# Tuning a helical minibinder against an ABM domain protein

The starting design is a 92-residue, three-helix minibinder that rests its first two helices against an ABM domain-containing protein from Ktedonobacterales. Every structure and outcome here is computed rather than measured.

Target sequence: MAIEIVIFRLQEEVTRADFLAAVDETTALLKTQTGFLSRTVSQAESGEWIDILTWESIEAAKAAAAVFQTDAAGKRFSAYLDPQLIQVFYTEAVVEASASK

Starting design: NMEGLTPEEREALLQAAQRLRQKIAAEMRQKYRAVEDEELREFILSLLRKSLDAYNDAIEDDEADPFEVMDYMIELYEQFLERVEEFEEEEQ

Modelled complex:
Amino acid sequence: MAIEIVIFRLQEEVTRADFLAAVDETTALLKTQTGFLSRTVSQAESGEWIDILTWESIEAAKAAAAVFQTDAAGKRFSAYLDPQLIQVFYTEAVVEASASK
Amino acid sequence: NMEGLTPEEREALLQAAQRLRQKIAAEMRQKYRAVEDEELREFILSLLRKSLDAYNDAIEDDEADPFEVMDYMIELYEQFLERVEEFEEEEQ
């Protein structure tokens, strides 16, 4: 299982409603991609947004990223982010633990 | 000349328009964060939003002319510079 982590801030002209609509639109795109497992978008108390995606593999995550970059929905989403503050990590899960039931 | 553009060349020019928009927006945003005057802040936000909307419209329109998009970004930047100069003169 691969974990993609994107940390960013929004540009000042972008409303929360615009951004959340772009999240919905791009989630629909991501659900069509091979190996997509989940997406969680959250906002830190400091104001940063954190987009956490899980994929079957790093290769699946990177293939989806290529599609995302060419698709209009992905381009719109990306235009809302402050490009100077974007951090992207592609990781492989080393330890996975969950609450039993 | 739109007749001379392949789909790949058109896409590359739209990416160039986005990079231009991002550079202009960074400068406008720096000023927005530095000023307290609400009228100037609202004006800068309107230019930032217009530039963002123009890019979003262009990526949805297969017939958008990327040179016209870039010209529009430059026009917005010129409006920004003119308004800031006027504001700073009034502040004097």

From helix 1, binder Arg21, Arg29 and Arg33 reach an acidic target loop containing Glu12 and Glu13. Binder helix 2 lays leucines along that loop, then continues across a helical patch formed by target Lys75, Arg76, Ala79 and Tyr80. Each trial changes the running best, initially this design.

## Trial 1

Would you keep the L52V variant or drop it?

Result: Drop it; predicted binding suffers badly. Binder Leu52, in helix 2, touches target Glu13, Ala79 and Tyr80, linking the loop and the helical patch. With valine, the binder cannot be placed reliably. The shorter side chain probably fails to span that gap.

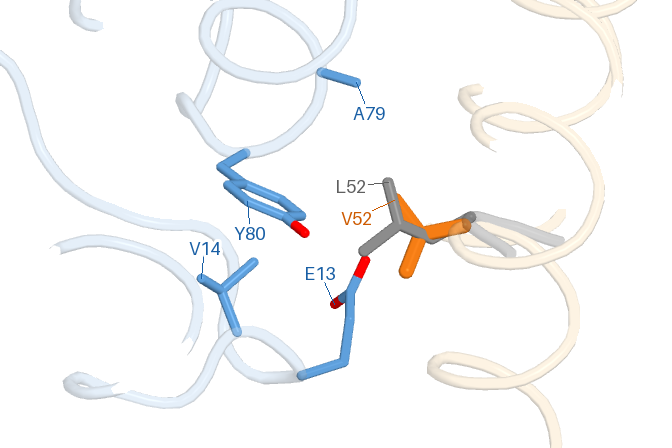
L52V, with the old side chain gray, the new one orange, and target Glu13, Val14, Ala79 and Tyr80 blue. Dashes in these pictures mark polar contacts in a single prediction; the description keeps to bonds found in a majority of the models.

## Trial 2

Would S51A make the binder better?

Result: Probably not; predicted binding looks about the same. Neither serine nor alanine makes lasting contact with the target from this helix 2 position. Binder Ser51 stays.

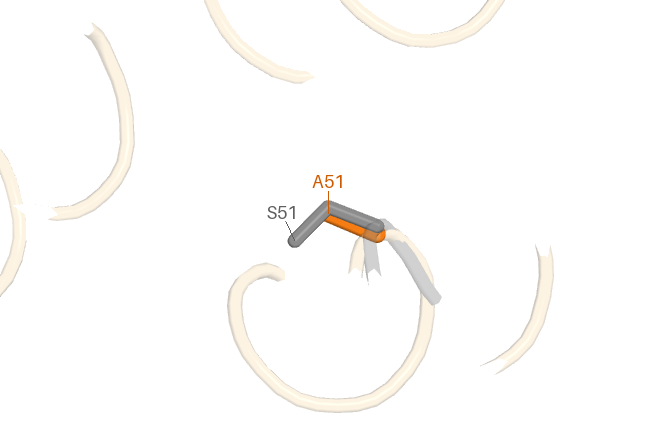
S51A, with no target residue near enough to draw.

## Trial 3

Do N56R and E60D together damage the interface?

Result: No, they are predicted to benefit binding. In helix 2, binder Asn56 simply rests against target Arg76. The longer arginine keeps that contact and adds a salt bridge to target Asp18 and a hydrogen bond to target Tyr80. In the following loop, binder Asp60 preserves the salt bridge to target Arg76 without the old glutamate's close approach to negatively charged target Glu25. Either change could explain the gain, and both carry forward.

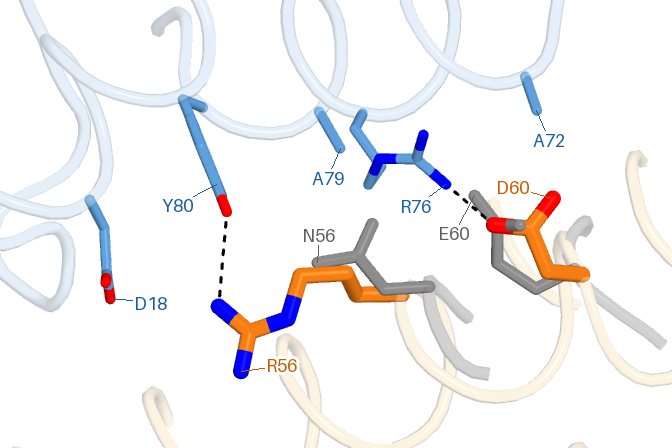
N56R and E60D beside target Asp18, Ala72, Arg76, Ala79 and Tyr80.

## Trial 4

Is the effect of L48I on predicted affinity positive, negative or null?

Result: Strongly negative. Binder Leu48, in helix 2, lies against target Glu13, while the variant finds no convincing binding position. Isoleucine is the same size but branches nearer the backbone, so shape probably matters here. The leucine stays.

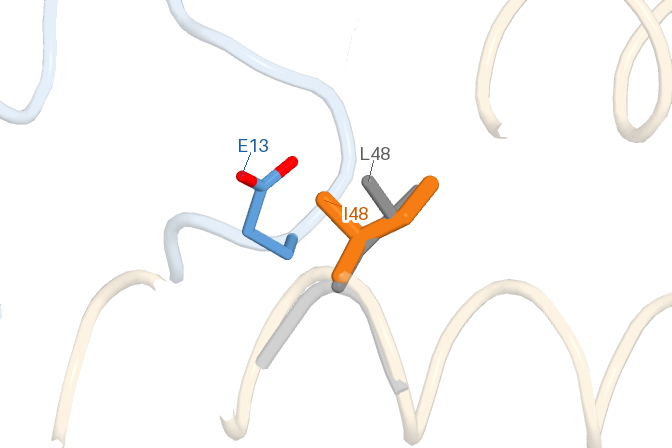
L48I overlaid on the earlier pose, beside target Glu13.

## Trial 5

Is predicted binding lower or higher after R29S and R49E?

Result: Much lower. Binder Arg29 hydrogen-bonds to target Gln11 and forms salt bridges with target Glu12 and Glu13. Binder Arg49, in helix 2, holds the target's Glu13 backbone and Asp18 side chain. The variant has no dependable pose, plausibly because it removes two positive charges and brings a negative one to an acidic surface. Neither change can be blamed alone, and both are dropped.

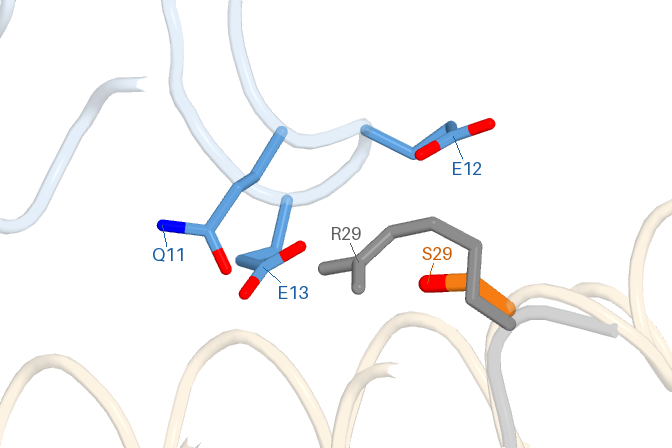
R29S overlaid on the earlier pose, beside target Gln11, Glu12 and Glu13.

## Trial 6

How does L45H fare against the target compared with the running best?

Result: About equally, in the prediction. Binder Leu45, in helix 2, touches target Glu12 and Glu13. Histidine keeps the latter contact and hydrogen-bonds to the backbone of target Glu12, apparently an even trade. The running best keeps leucine.

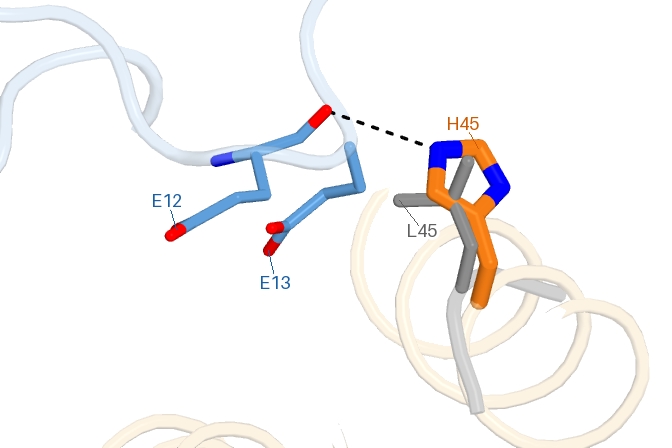
L45H beside target Glu12 and Glu13.

## Trial 7

Is L13A a change to keep or to drop?

Result: Keep it; predicted binding improves. Neither side chain engages the target from this helix 1 position. Elsewhere, binder Arg21 gains a hydrogen bond to the backbone of target Ala79, so the effect may be indirect, through how the helix settles.

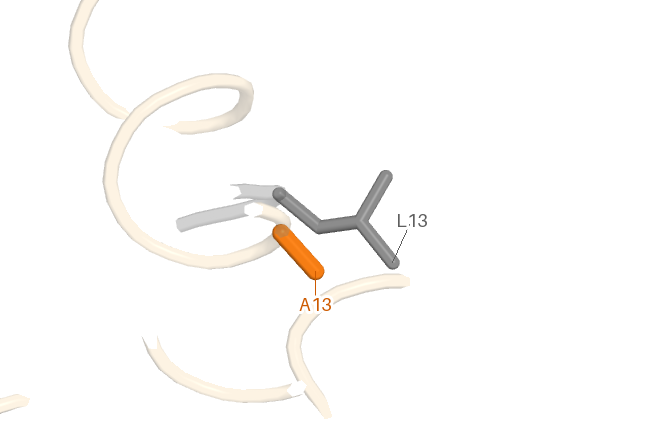
L13A, with no target residue in drawing range.

## Trial 8

Would R21F improve the binder?

Result: Probably not; predicted binding looks far worse. Binder Arg21 forms a salt bridge with target Glu13 and a hydrogen bond to the backbone of target Ala79. Phenylalanine can make neither, and no trustworthy pose emerges. A bulky, nonpolar ring may suit this polar spot poorly. The arginine stays.

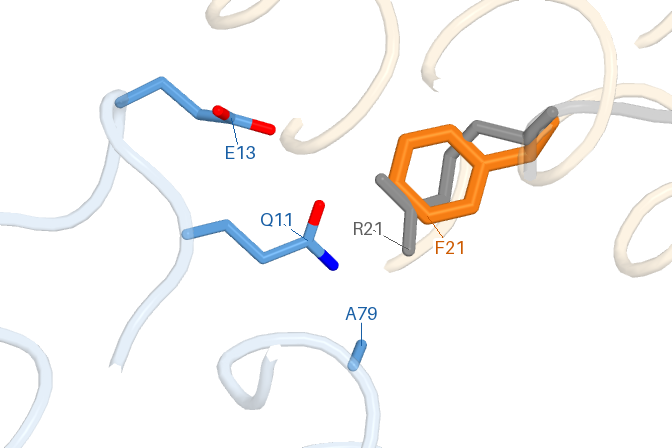
R21F beside target Gln11, Glu13 and Ala79.

## Trial 9

Does combining Q18N, R21N, L45F and L48M harm the interface?

Result: Yes, binding is expected to suffer. In helix 1, binder Asn18 loses a faint contact with target Ala79, and binder Asn21 loses the arginine's links to target Glu13 and Ala79. Binder Phe45 and Met48 still touch target Glu13, but position 45 lets go of target Glu12. Binder Arg33 also loses its salt bridge to target Asp82, and binder Arg49 its packing against target Glu13. No single cause is isolated, and the set is dropped.

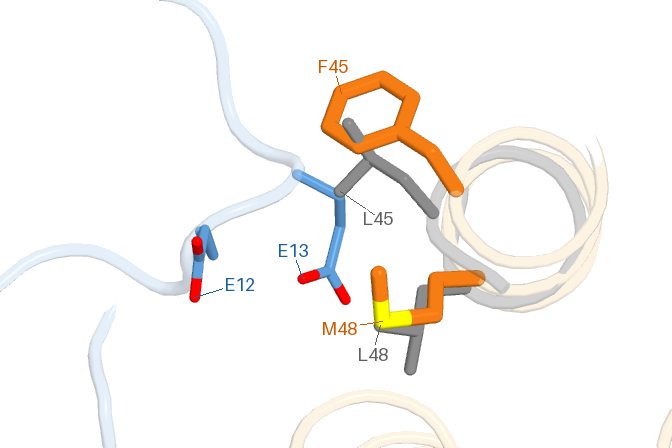
L45F and L48M beside target Glu12 and Glu13.

## Trial 10

Do R21F, K23A and K50R have a positive, negative or null effect on computed affinity?

Result: Strongly negative. The complex cannot be modelled with confidence. Binder Lys23 in helix 1 and Lys50 in helix 2 have no stable target contacts to lose, whereas binder Arg21 reaches target Glu13 and Ala79. R21F does similar damage alone, making it the likely cause. None is kept.

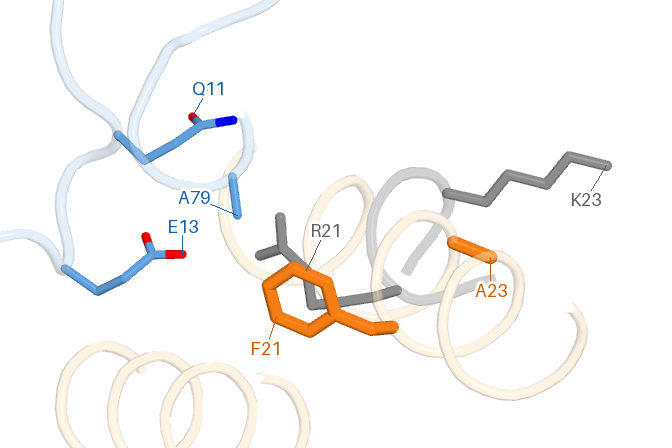
R21F and K23A, with target Gln11, Glu13 and Ala79.

## Trial 11

After L5Y, R19A and M73I, is modelled binding lower or higher?

Result: Higher. These positions lie in the binder's opening loop, helix 1 and helix 3, respectively. None holds the target before or after, so contacts do not explain the gain. All three carry forward.

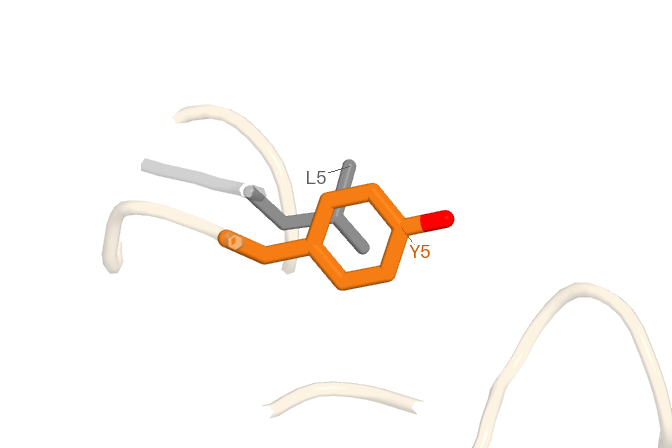
L5Y, with no target residue close enough to show.

## Trial 12

How does a variant with K50R, D62P and P66I compare with the running best?

Result: It is predicted to fare better. The changes sit in helix 2, the following loop and helix 3, without lasting target contact in either design. Binder Asp60 now touches target Ala72, perhaps because the loop settles differently. The three are kept and share the credit.

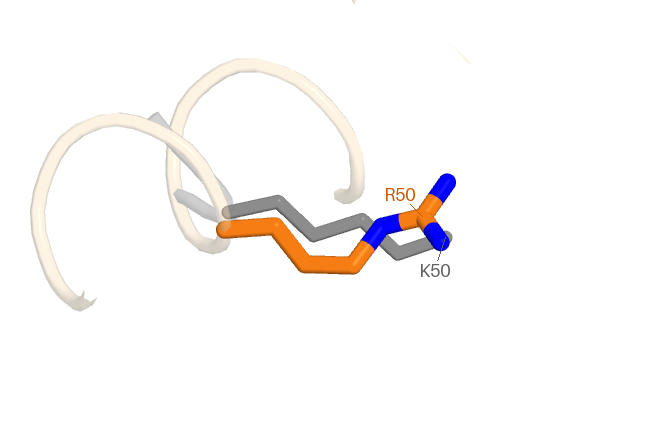
K50R, with no target residue near enough to appear.

## Trial 13

Would you keep or drop K23A, E27K and K31I?

Result: Drop them; predicted binding suffers. These helix 1 positions have no regular target partner before or after, but the interface shifts. Binder Arg21 loses its hydrogen bond to target Ala79. Binder Arg56 gives up its salt bridge with target Asp18, instead touching target Ala79 and bonding to the backbone of target Arg76, near that residue's like charge. This rearrangement may contribute to the decline.

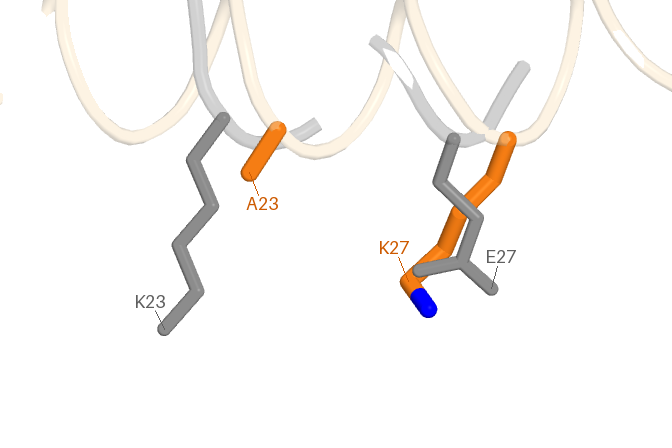
K23A and E27K, with no target residue in drawing range.

## Trial 14

Would R21F with K31I make a better binder?

Result: Probably not; the prediction is far worse. Binder Phe21 only grazes target Glu13, losing the arginine's salt bridge and its bond to target Ala79, while position 31 stays off the interface. Binder Arg29 releases target Glu12, and binder Arg49 loses its bond to the target's Glu13 backbone. New packing between binder Asp60 and target Arg76 apparently cannot compensate. Both changes are dropped.

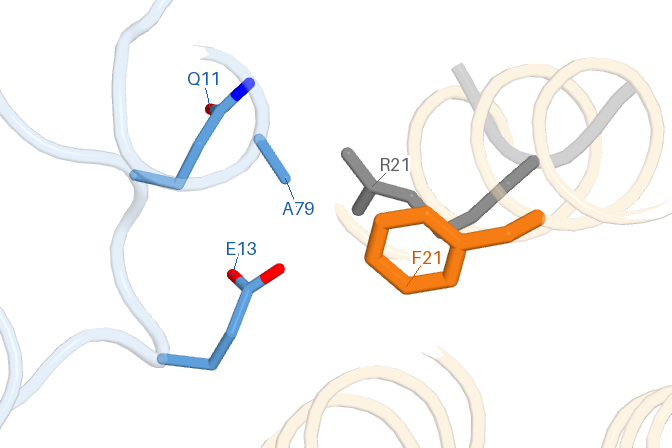
R21F near target Gln11, Glu13 and Ala79.

## Trial 15

Do R33H, L48N and L52D damage the interface?

Result: Yes, predicted binding suffers severely. Binder Arg33 pairs with target Glu12 and Asp82, and both leucines touch target Glu13, with binder Leu52 also reaching target Ala79 and Tyr80. The variant has no reliable placement and is dropped. It probably pays for losing positive charge and nonpolar packing while putting an acid beside target Glu13.

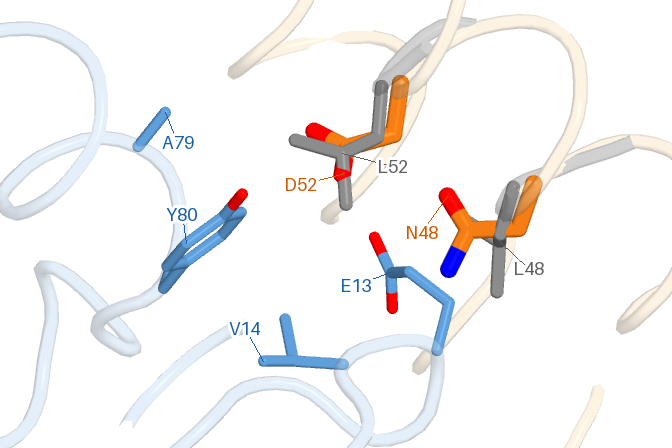
L52D and L48N overlaid on the earlier pose, with target Glu13, Val14, Ala79 and Tyr80.

## Trial 16

Is the combined effect of Q18N, I24K, E42R and F87H on predicted affinity positive, negative or null?

Result: Positive. Binder position 18 loses its light touch on target Ala79. Binder positions 24, 42 and 87, in helices 1, 2 and 3, have no persistent target contact either way. Binder Arg21 even loses its links to target Glu13 and Ala79, so contacts leave the gain unexplained. All four changes are kept.

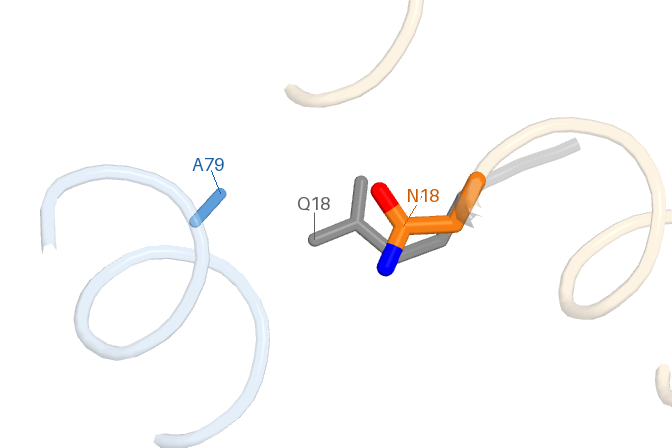
Q18N beside target Ala79.

## What this target wants from a binder

The trial 16 design is the overall best, with far better predicted binding than the start.

Final design: NMEGYTPEEREAALQAANALRQKKAAEMRQKYRAVEDEELRRFILSLLRRSLDAYRDAIDDPEADIFEVMDYIIELYEQFLERVEEHEEEEQ

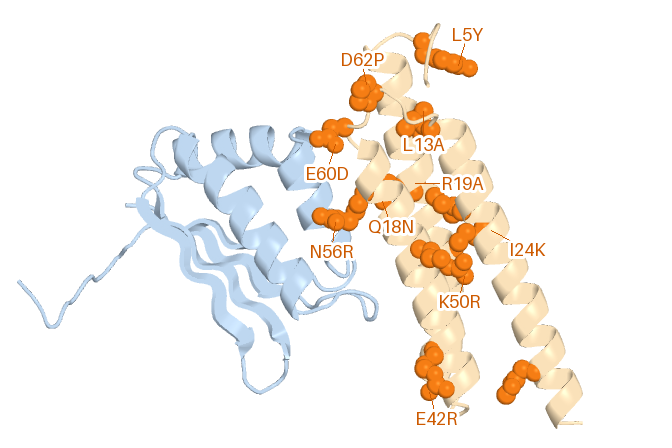
The final complex, with the target pale blue, the binder pale orange, and side chains that differ from the start as orange spheres.

The predictions favor arginines at binder positions 29, 33 and 49, facing target Glu12, Glu13, Asp18 and Asp82. They favor leucine at binder positions 48 and 52, against target Glu13 and, for position 52, target Ala79 and Tyr80. Binder position 45 accepts leucine or histidine.

At the helical patch, the favored design packs binder Tyr55 and Ile59 against the target and offers the acids Glu11 and Asp60 to target Lys75 and Arg76. Binder Arg56, introduced alongside Asp60, hydrogen-bonds to target Tyr80. Changes away from the interface can also help or hurt.

The predictions argue against even conservative swaps such as L48I and L52V, and against combinations that bring acids toward the acidic loop. They also favor arginine over phenylalanine at binder position 21, although that arginine's contacts are absent from the final model: every variant carrying the ring fares far worse.